# Shaping a minibinder for a DUF3795 protein

The starting design is an 82-residue minibinder with three helices, set against a DUF3795 domain-containing protein from Bacillota.

Target sequence: MPNELIAYCGLYCGACSFKVAFEENNREHIIRMPAYYDRLKNEPLEFCHGCRLENQCGDCSIRDCARDREIEYCSLCDDFPCKILKEFNNDGKPHHAESISNLNLLKDIGKEKWLELQKEKWTCTKCNSRYSWYLKQCQKC

Starting binder: SVEEQIAQAFATKATAKSTLKALPEDDPLYDELLQIQSEFGQAFYAHAQENPAMTEEFPPELIRLMEREEARLEKIQRRLRQ

The predicted pose of the binder on its target:
């Protein structure tokens, strides 16, 4: 369960728009995604096991590389931060921009503390509703 | 038109991706392009998130960032052909 929320690339799956939408039964997390995701907005909500299971999150070269090297996440790699990861981190998507810093923090403080900080970051302090990558405002307050 | 701006933005992003693949990681232009792409991309995705229907024209700052990246890409690609 804890590793399910930690992507190989350092993304926090507990804030994934699809995962939060399913777990909260709240499609607003999908609807607020930009229009170039419109083809996905009417799909049924499904449970996501994270990127570590086969056939989850589509194709991902970072996941494939980490699996081939038998490392738990990319900050454990001797080549960290590698070219592929730098390009991912700097592709312009805001949550991707946290990838390398998240991985450094994970290395420094360990999984349990990291997960606590990520959950706190992605939760409304007033009502405990969850934020997601494209919906960073409390929907109840 | 907004449709033309969106198409131009995605074309610029695709060109940057292929150009980064062609650059050695230790080339000074690699880190520069990576930063320029990140700045344009962040502004583009912020605009898209604030305007989910994507019907609003790009603000002037976003246009400036896109044009800066296009100009730099042209220069780098010219060098790579040498």
């Amino acid at each position: 369960m804890p590793n399910e929320l930690i992507a190989y690339c350092g993304l926090y799956c507990g804030a994934c728009s699809f995962k939060v939408a399913f777990e909260e039964n709240n499609r607003e997390h999908i609807i607020r995604m930009p229009a170039y995701y419109d083809r996905l907005k009417n799909e049924p909500l499904e449970f996501c096991h994270g990127c570590r299971l086969e056939n989850q999150c589509g194709d991902c070269s970072i996941r494939d590389c980490a699996r081939d090297r038998e490392i738990e996440y990319c900050s454990l790699c001797d080549d960290f931060p590698c070219k592929i990861l730098k390009e991912f981190n700097n592709d312009g998507k805001p949550h991707h921009a946290e990838s390398i810093s998240n991985l450094n923090l994970l290395k420094d403080i360990g999984k349990e503390k990291w997960l606590e900080l990520q959950k706190e970051k992605w939760t409304c302090t007033k009502c405990n509703s969850r934020y997601s990558w494209y919906l960073k405002q409390c929907q109840k307050c | 038109s907004v449709e033309e701006q969106i198409a131009q933005a995605f074309a610029t992003k695709a060109t940057a991706k292929s150009t980064l693949k062609a650059l050695p990681e230790d080339d000074p232009l690699y880190d520069e392009l990576l930063q320029i792409q990140s700045e344009f991309g962040q502004a583009f995705y912020a605009h898209a998130q604030e305007n989910p229907a994507m019907t609003e024209e790009f603000p002037p700052e976003l246009i400036r960032l896109m044009e800066r990246e296009e100009a730099r890409l042209e220069k780098i690609q010219r060098r790579l052909r040498q």

The end of the binder's first helix and the following loop meet target Lys83, Lys86 and Glu87. Its second helix runs past target Asn90 through Pro94, and the loop beyond reaches target Pro34 and Ala35's stretch of chain, beside Tyr36.

All structures here, and all judgments of whether binding rises, falls or holds, come from computation rather than measurement. Each trial changes binder residues in the best design so far, the incumbent.

## Trial 1

Problem: Ser1Gly/Glu25Asp/Asp27Gln alters loop positions. Only Glu25 has steady contacts, lying against target Lys83 and forming a salt bridge with Lys86. Determine whether predicted binding retains, exceeds or falls short of the starting level.

Solution: It falls far short, and the binder cannot be placed reliably. Asp25 keeps the negative charge, but the three changes cannot be judged separately.

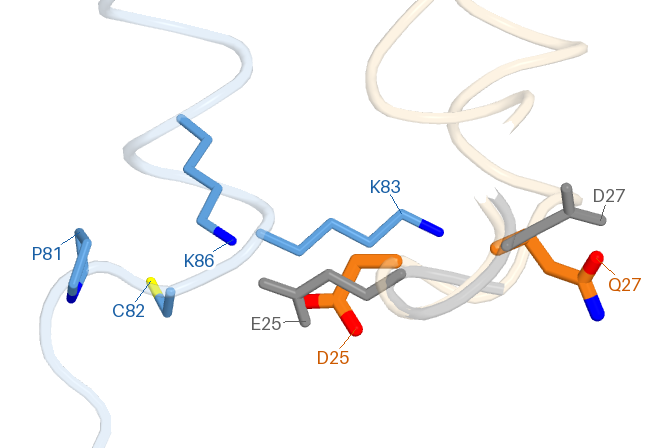
Glu25Asp and Asp27Gln near target Lys83 and Lys86, with old side chains gray, new ones orange and target residues blue. Dashes in these pictures mark polar contacts in a single prediction; the text follows the consensus of the predictions, so the two can differ.

## Trial 2

Problem: Consider Phe10Met/Leu34Ile/Pro52Trp. Phe10 in helix 1 touches target Tyr36, Leu34 in helix 2 rests on target Lys86, Glu87 and Asn90, and loop residue Pro52 shares a backbone hydrogen bond with target Ala35. Is predicted binding tighter, looser or the same?

Solution: Much looser, with no dependable docking. Replacing a rigid proline with bulky tryptophan could distort the loop, though either other change might be responsible.

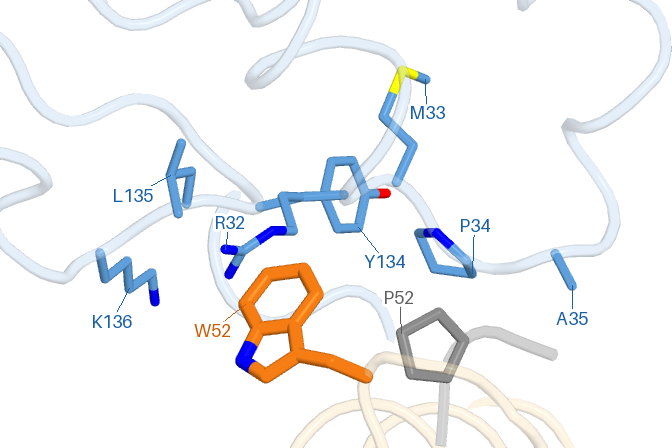
Pro52Trp near target Arg32, Pro34, Ala35 and Tyr134.

## Trial 3

Problem: Leu65Val shortens a helix 3 residue that has no steady target contact. Would it hurt the binder's predicted grip?

Solution: No, it should improve it, and this variant becomes the incumbent. Val65 makes no steady contact either. Elsewhere, binder Gln37 gains a hydrogen bond to the target's Glu87 backbone and touches Asp91, while binder Ser38 gains a backbone bond with target Asn90. Binder Lys13 loses its bond to the target's Asp91 backbone. Altered packing within the binder may reseat helix 2.

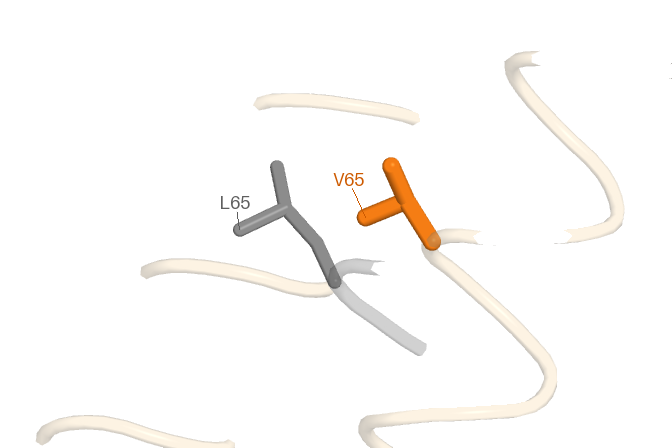
Leu65Val, with no target residue close enough to draw.

## Trial 4

Problem: Gly41Asn adds a side chain where helix 2 just grazes target Asp91 and Gly92. Is it a predicted upgrade or downgrade?

Solution: A large downgrade, leaving the binder's placement uncertain. Glycine probably lets the helix approach this target loop more closely than asparagine allows.

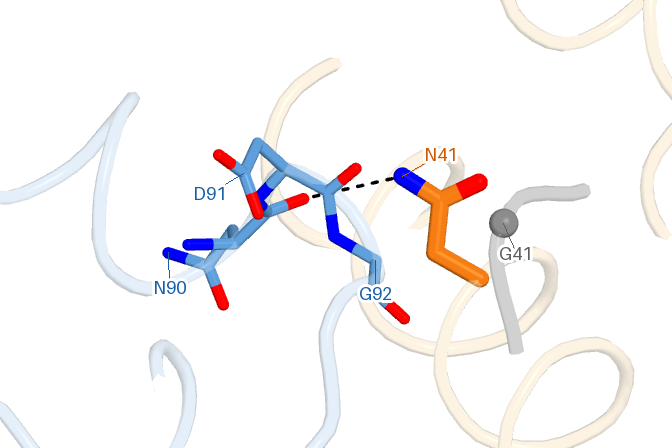
Gly41Asn beside target Asn90, Asp91 and Gly92.

## Trial 5

Problem: Take Leu20Ser/Glu25Tyr/Tyr45Trp. Leu20 in helix 1 touches target Glu87 and bonds through its backbone to Lys83. Glu25 pairs with target Lys86. Tyr45 in helix 2 hydrogen-bonds to target Tyr36 and lies against it, Gly92 and Lys93. Does predicted binding match, exceed or trail the incumbent's?

Solution: It trails badly, and no convincing arrangement emerges. Losing the salt bridge is a plausible cause, as is resizing either packing residue.

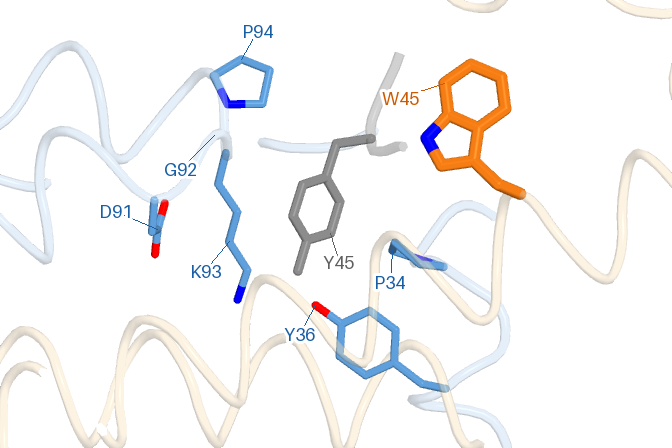
Tyr45Trp, overlaid on the earlier design's pose, near target Tyr36, Gly92 and Lys93.

## Trial 6

Problem: In Lys21Gln/Gly41Lys/Met54Phe, the old Lys21 ends helix 1 with a backbone bond to target Lys83. Gly41 skims target Asp91 and Gly92, and loop residue Met54 touches target Ala35. What is the computed verdict: tighter, looser or the same?

Solution: Far looser, with the docking unresolved. Crowding at position 41 would fit trial 4, but the other changes may contribute.

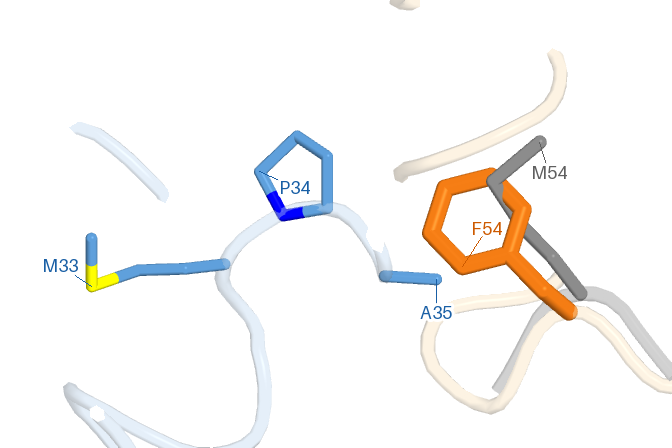
Met54Phe, overlaid on the earlier design's pose, near target Met33, Pro34 and Ala35.

## Trial 7

Problem: Consider Leu23Met/Glu25Asp/Leu62Val. Loop residue Leu23 bonds through its backbone to target Lys83, Glu25 touches that lysine and pairs with Lys86, and Leu62 in helix 3 has no steady contact. Would the modelled grip suffer?

Solution: No, it is predicted to improve, and all three changes carry forward. Met23 and Asp25 keep their predecessors' contacts, and Val62 adds none, so contacts do not explain the gain. Aspartate is evidently acceptable here, which casts suspicion on its companions in trial 1.

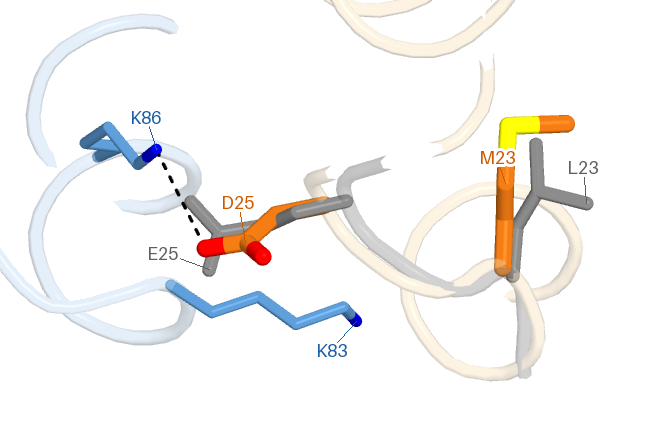
Leu23Met and Glu25Asp beside target Lys83 and Lys86.

## Trial 8

Problem: Gln42Asp changes a helix 2 residue resting against target Gly92. For predicted binding, is this an upgrade or a downgrade?

Solution: A steep downgrade, without a trustworthy bound arrangement. Aspartate may be too short to cover the glycine, and its charge may be unwelcome near target Asp91.

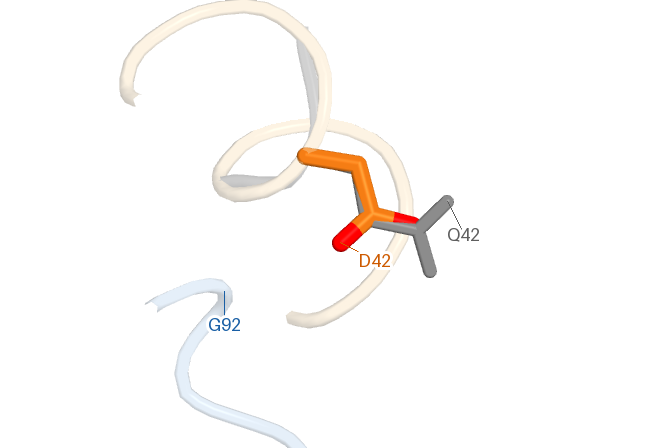
Gln42Asp next to target Gly92.

## Trial 9

Problem: Ser38Gly/Tyr45Met/Ala48Leu lies entirely in helix 2. Ser38 touches target Asn90 and shares a backbone bond with it, Tyr45 covers target Tyr36, Gly92 and Lys93, and Ala48 meets target Pro34. Determine whether predicted binding retains, exceeds or falls short of the incumbent's.

Solution: It falls far short. Gly38 keeps only the backbone bond, and Met45 loses target Lys93, although Leu48 adds target Tyr36. Thinner packing along the helix may be the cost, and glycine can also loosen a helix.

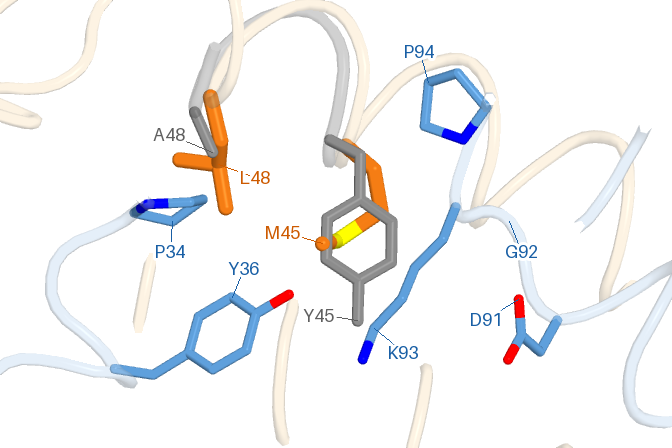
Tyr45Met and Ala48Leu near target Pro34, Tyr36, Gly92 and Lys93.

## Trial 10

Problem: Met23Ser changes a loop residue whose backbone bonds to target Lys83. Should binding be tighter, looser or the same?

Solution: Much looser by prediction, and the binder finds no clear seat. Serine has the same backbone, so the side chain probably matters indirectly. Leucine and methionine may anchor the loop against the binder's body in a way that small, polar serine cannot.

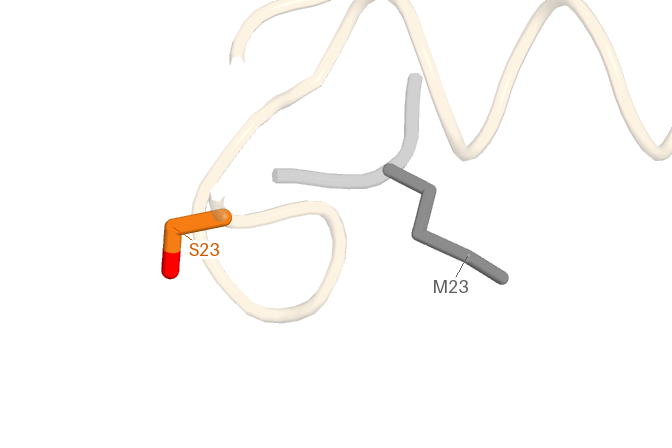
Met23Ser, overlaid on the earlier design's pose, with no target residue close enough to draw.

## Trial 11

Problem: Gln37His replaces a helix 2 amide that hydrogen-bonds to the backbones of target Glu87 and Asn90 and touches Asp91. Would it hurt the predicted grip?

Solution: Yes, it is expected to weaken binding. His37 still touches target Asp91 but loses the hydrogen bonds. Its ring probably cannot present a donor at the angle an amide can.

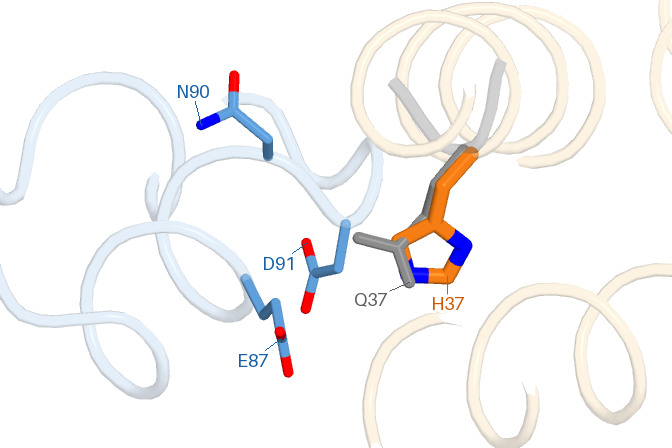
Gln37His among target Glu87, Asn90 and Asp91.

## Trial 12

Problem: Take Phe10His/Leu20Tyr/Gly41Asn. Phe10 meets target Tyr36, Leu20 contacts target Lys83 and Glu87, and Gly41 brushes target Asp91 and Gly92. Do the calculations make this an upgrade or a downgrade?

Solution: A large downgrade, with no reliable placement. Gly41Asn had this effect alone, so we learn little about the other two changes.

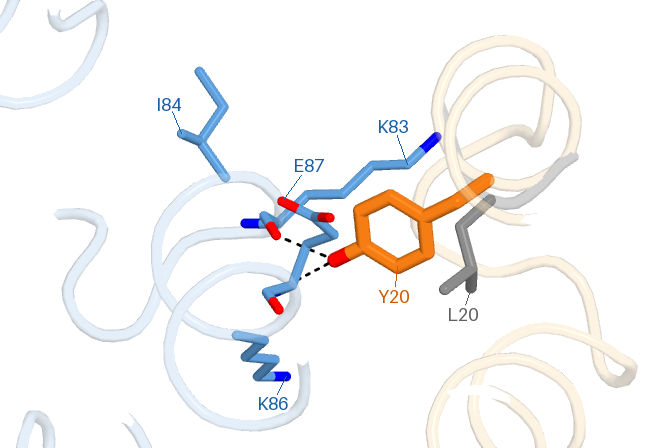
Leu20Tyr near target Lys83, Ile84, Lys86 and Glu87.

## Trial 13

Problem: Leu34Arg puts a charge where leucine lies across target Lys86, Glu87 and Asn90. Does predicted binding equal, exceed or fall below the incumbent's?

Solution: It falls far below, and the docking becomes uncertain. Arginine might seem a partner for target Glu87, but Lys86 is adjacent. Leucine probably suits the nonpolar stems of these polar side chains.

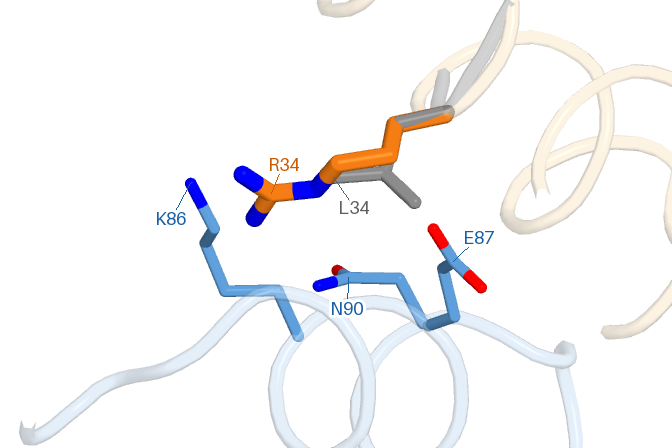
Leu34Arg, overlaid on the earlier design's pose, beside target Lys86, Glu87 and Asn90.

## Trial 14

Problem: Asp25Asn alters the loop residue that touches target Lys83 and forms a salt bridge with Lys86. Give a verdict on predicted binding: tighter, looser or the same?

Solution: Far looser, with no well-defined complex. Asparagine is nearly the same size but neutral, which points to charge as the requirement. That fits the acceptance of both glutamate and aspartate.

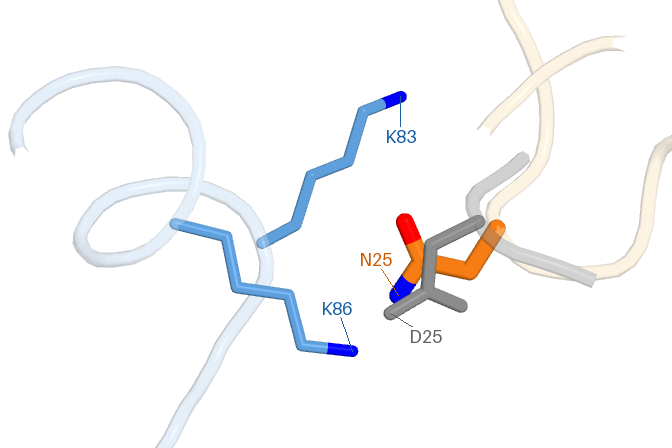
Asp25Asn facing target Lys83 and Lys86.

## Trial 15

Problem: Consider Phe10Gln/Ser38Asn/Val62Leu. Phe10 rests on target Tyr36, Ser38 touches and backbone-bonds to target Asn90, and Val62 has no steady contact. Would the predicted grip be hurt?

Solution: No, binding should hold about steady, and the incumbent stays. Gln10 only grazes target Tyr36, though binder Tyr45 gains a hydrogen bond to it. Asn38 keeps serine's contacts and adds a bond to the target's Gly92 backbone, while Leu62 adds nothing. Gains and losses may cancel.

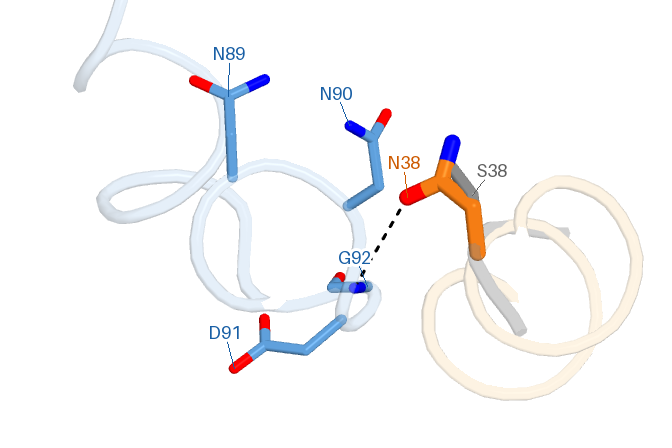
Ser38Asn near target Asn90, Asp91 and Gly92.

## Trial 16

Problem: Gln37Asn shortens the amide that bonds to the backbones of target Glu87 and Asn90 and touches Asp91. Is it a predicted upgrade or downgrade?

Solution: An upgrade, giving a new incumbent. Asn37 keeps only the bond to target Asn90, so the contacts alone do not explain it. Unlike histidine, the shorter amide preserves that bond, perhaps with less flexibility to surrender than glutamine.

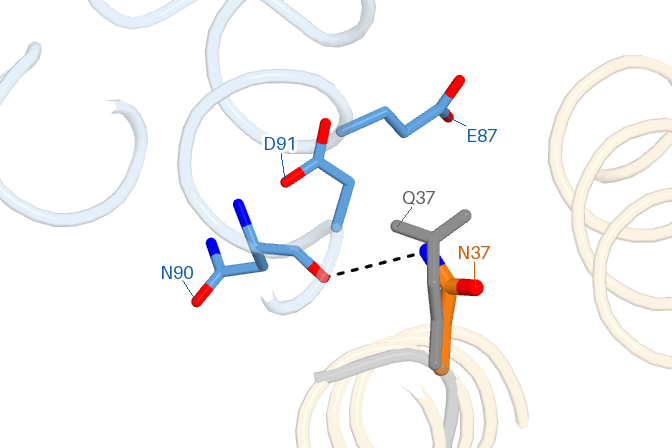
Gln37Asn among target Glu87, Asn90 and Asp91.

## Trial 17

Problem: In Phe44Tyr/Ala53Glu/Ile76Val, the old Phe44 in helix 2 lies against target Tyr36. Loop residue Ala53 skims target Ala35, and Ile76 in helix 3 has no steady contact. Determine whether predicted binding retains, exceeds or falls short of the incumbent's.

Solution: It falls short. Tyr44 and binder Phe10 both lose hold of target Tyr36, while positions 53 and 76 contact the target much as before. The added hydroxyl may disturb this aromatic cluster, though that change is not tested alone.

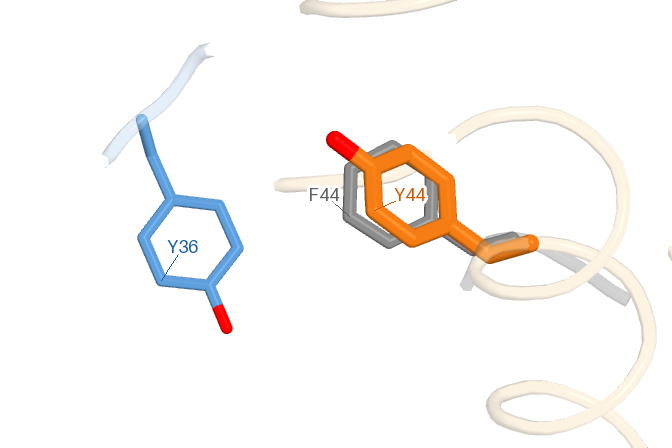
Phe44Tyr near target Tyr36.

## Trial 18

Problem: Gln49Lys changes a helix 2 residue lying against target Pro94 and Tyr134. Is modelled binding tighter, looser or the same?

Solution: Much looser. Lys49 has no steady target contact. A neutral amide can lie against these rings, whereas lysine's charged tip probably prefers water.

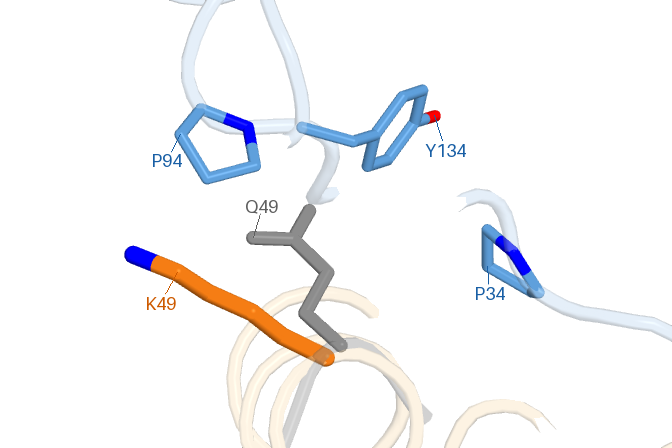
Gln49Lys near target Pro34, Pro94 and Tyr134.

## What this target wants

The best design comes from trial 16 and carries Leu23Met/Glu25Asp/Gln37Asn/Leu62Val/Leu65Val. Its predicted binding is far better than the start's, and its interface is modelled with confidence.

Final binder: SVEEQIAQAFATKATAKSTLKAMPDDDPLYDELLQINSEFGQAFYAHAQENPAMTEEFPPEVIRVMEREEARLEKIQRRLRQ

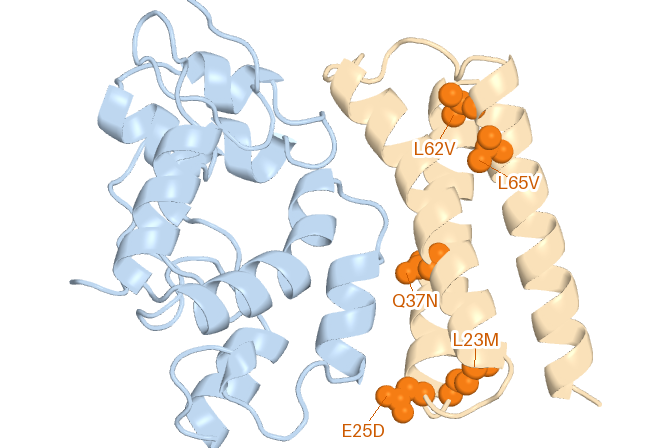
The final complex, with the target pale blue, the binder pale orange and side chains differing from the start as orange spheres.

Near target Lys83 and Lys86, the predictions favor an acid at binder position 25 and a sizeable hydrophobic residue at 23, in the stretch whose backbone bonds to Lys83. Binder Tyr30 hydrogen-bonds to target Glu87 but is never varied.

Along helix 2, they favor leucine at 34, a short amide at 37 for the target's Asn90 backbone, glycine at 41 and neutral glutamines at 42 and 49. Binder Phe10, Phe44 and Tyr45 surround target Tyr36, although the evidence for them comes from combined changes, and Phe10 appears replaceable in one combination. Away from the interface, valine is favored over leucine at 65.

The predictions argue against neutralizing position 25, adding bulk at 41, or introducing serine at 23, arginine at 34, histidine at 37, aspartate at 42 or lysine at 49.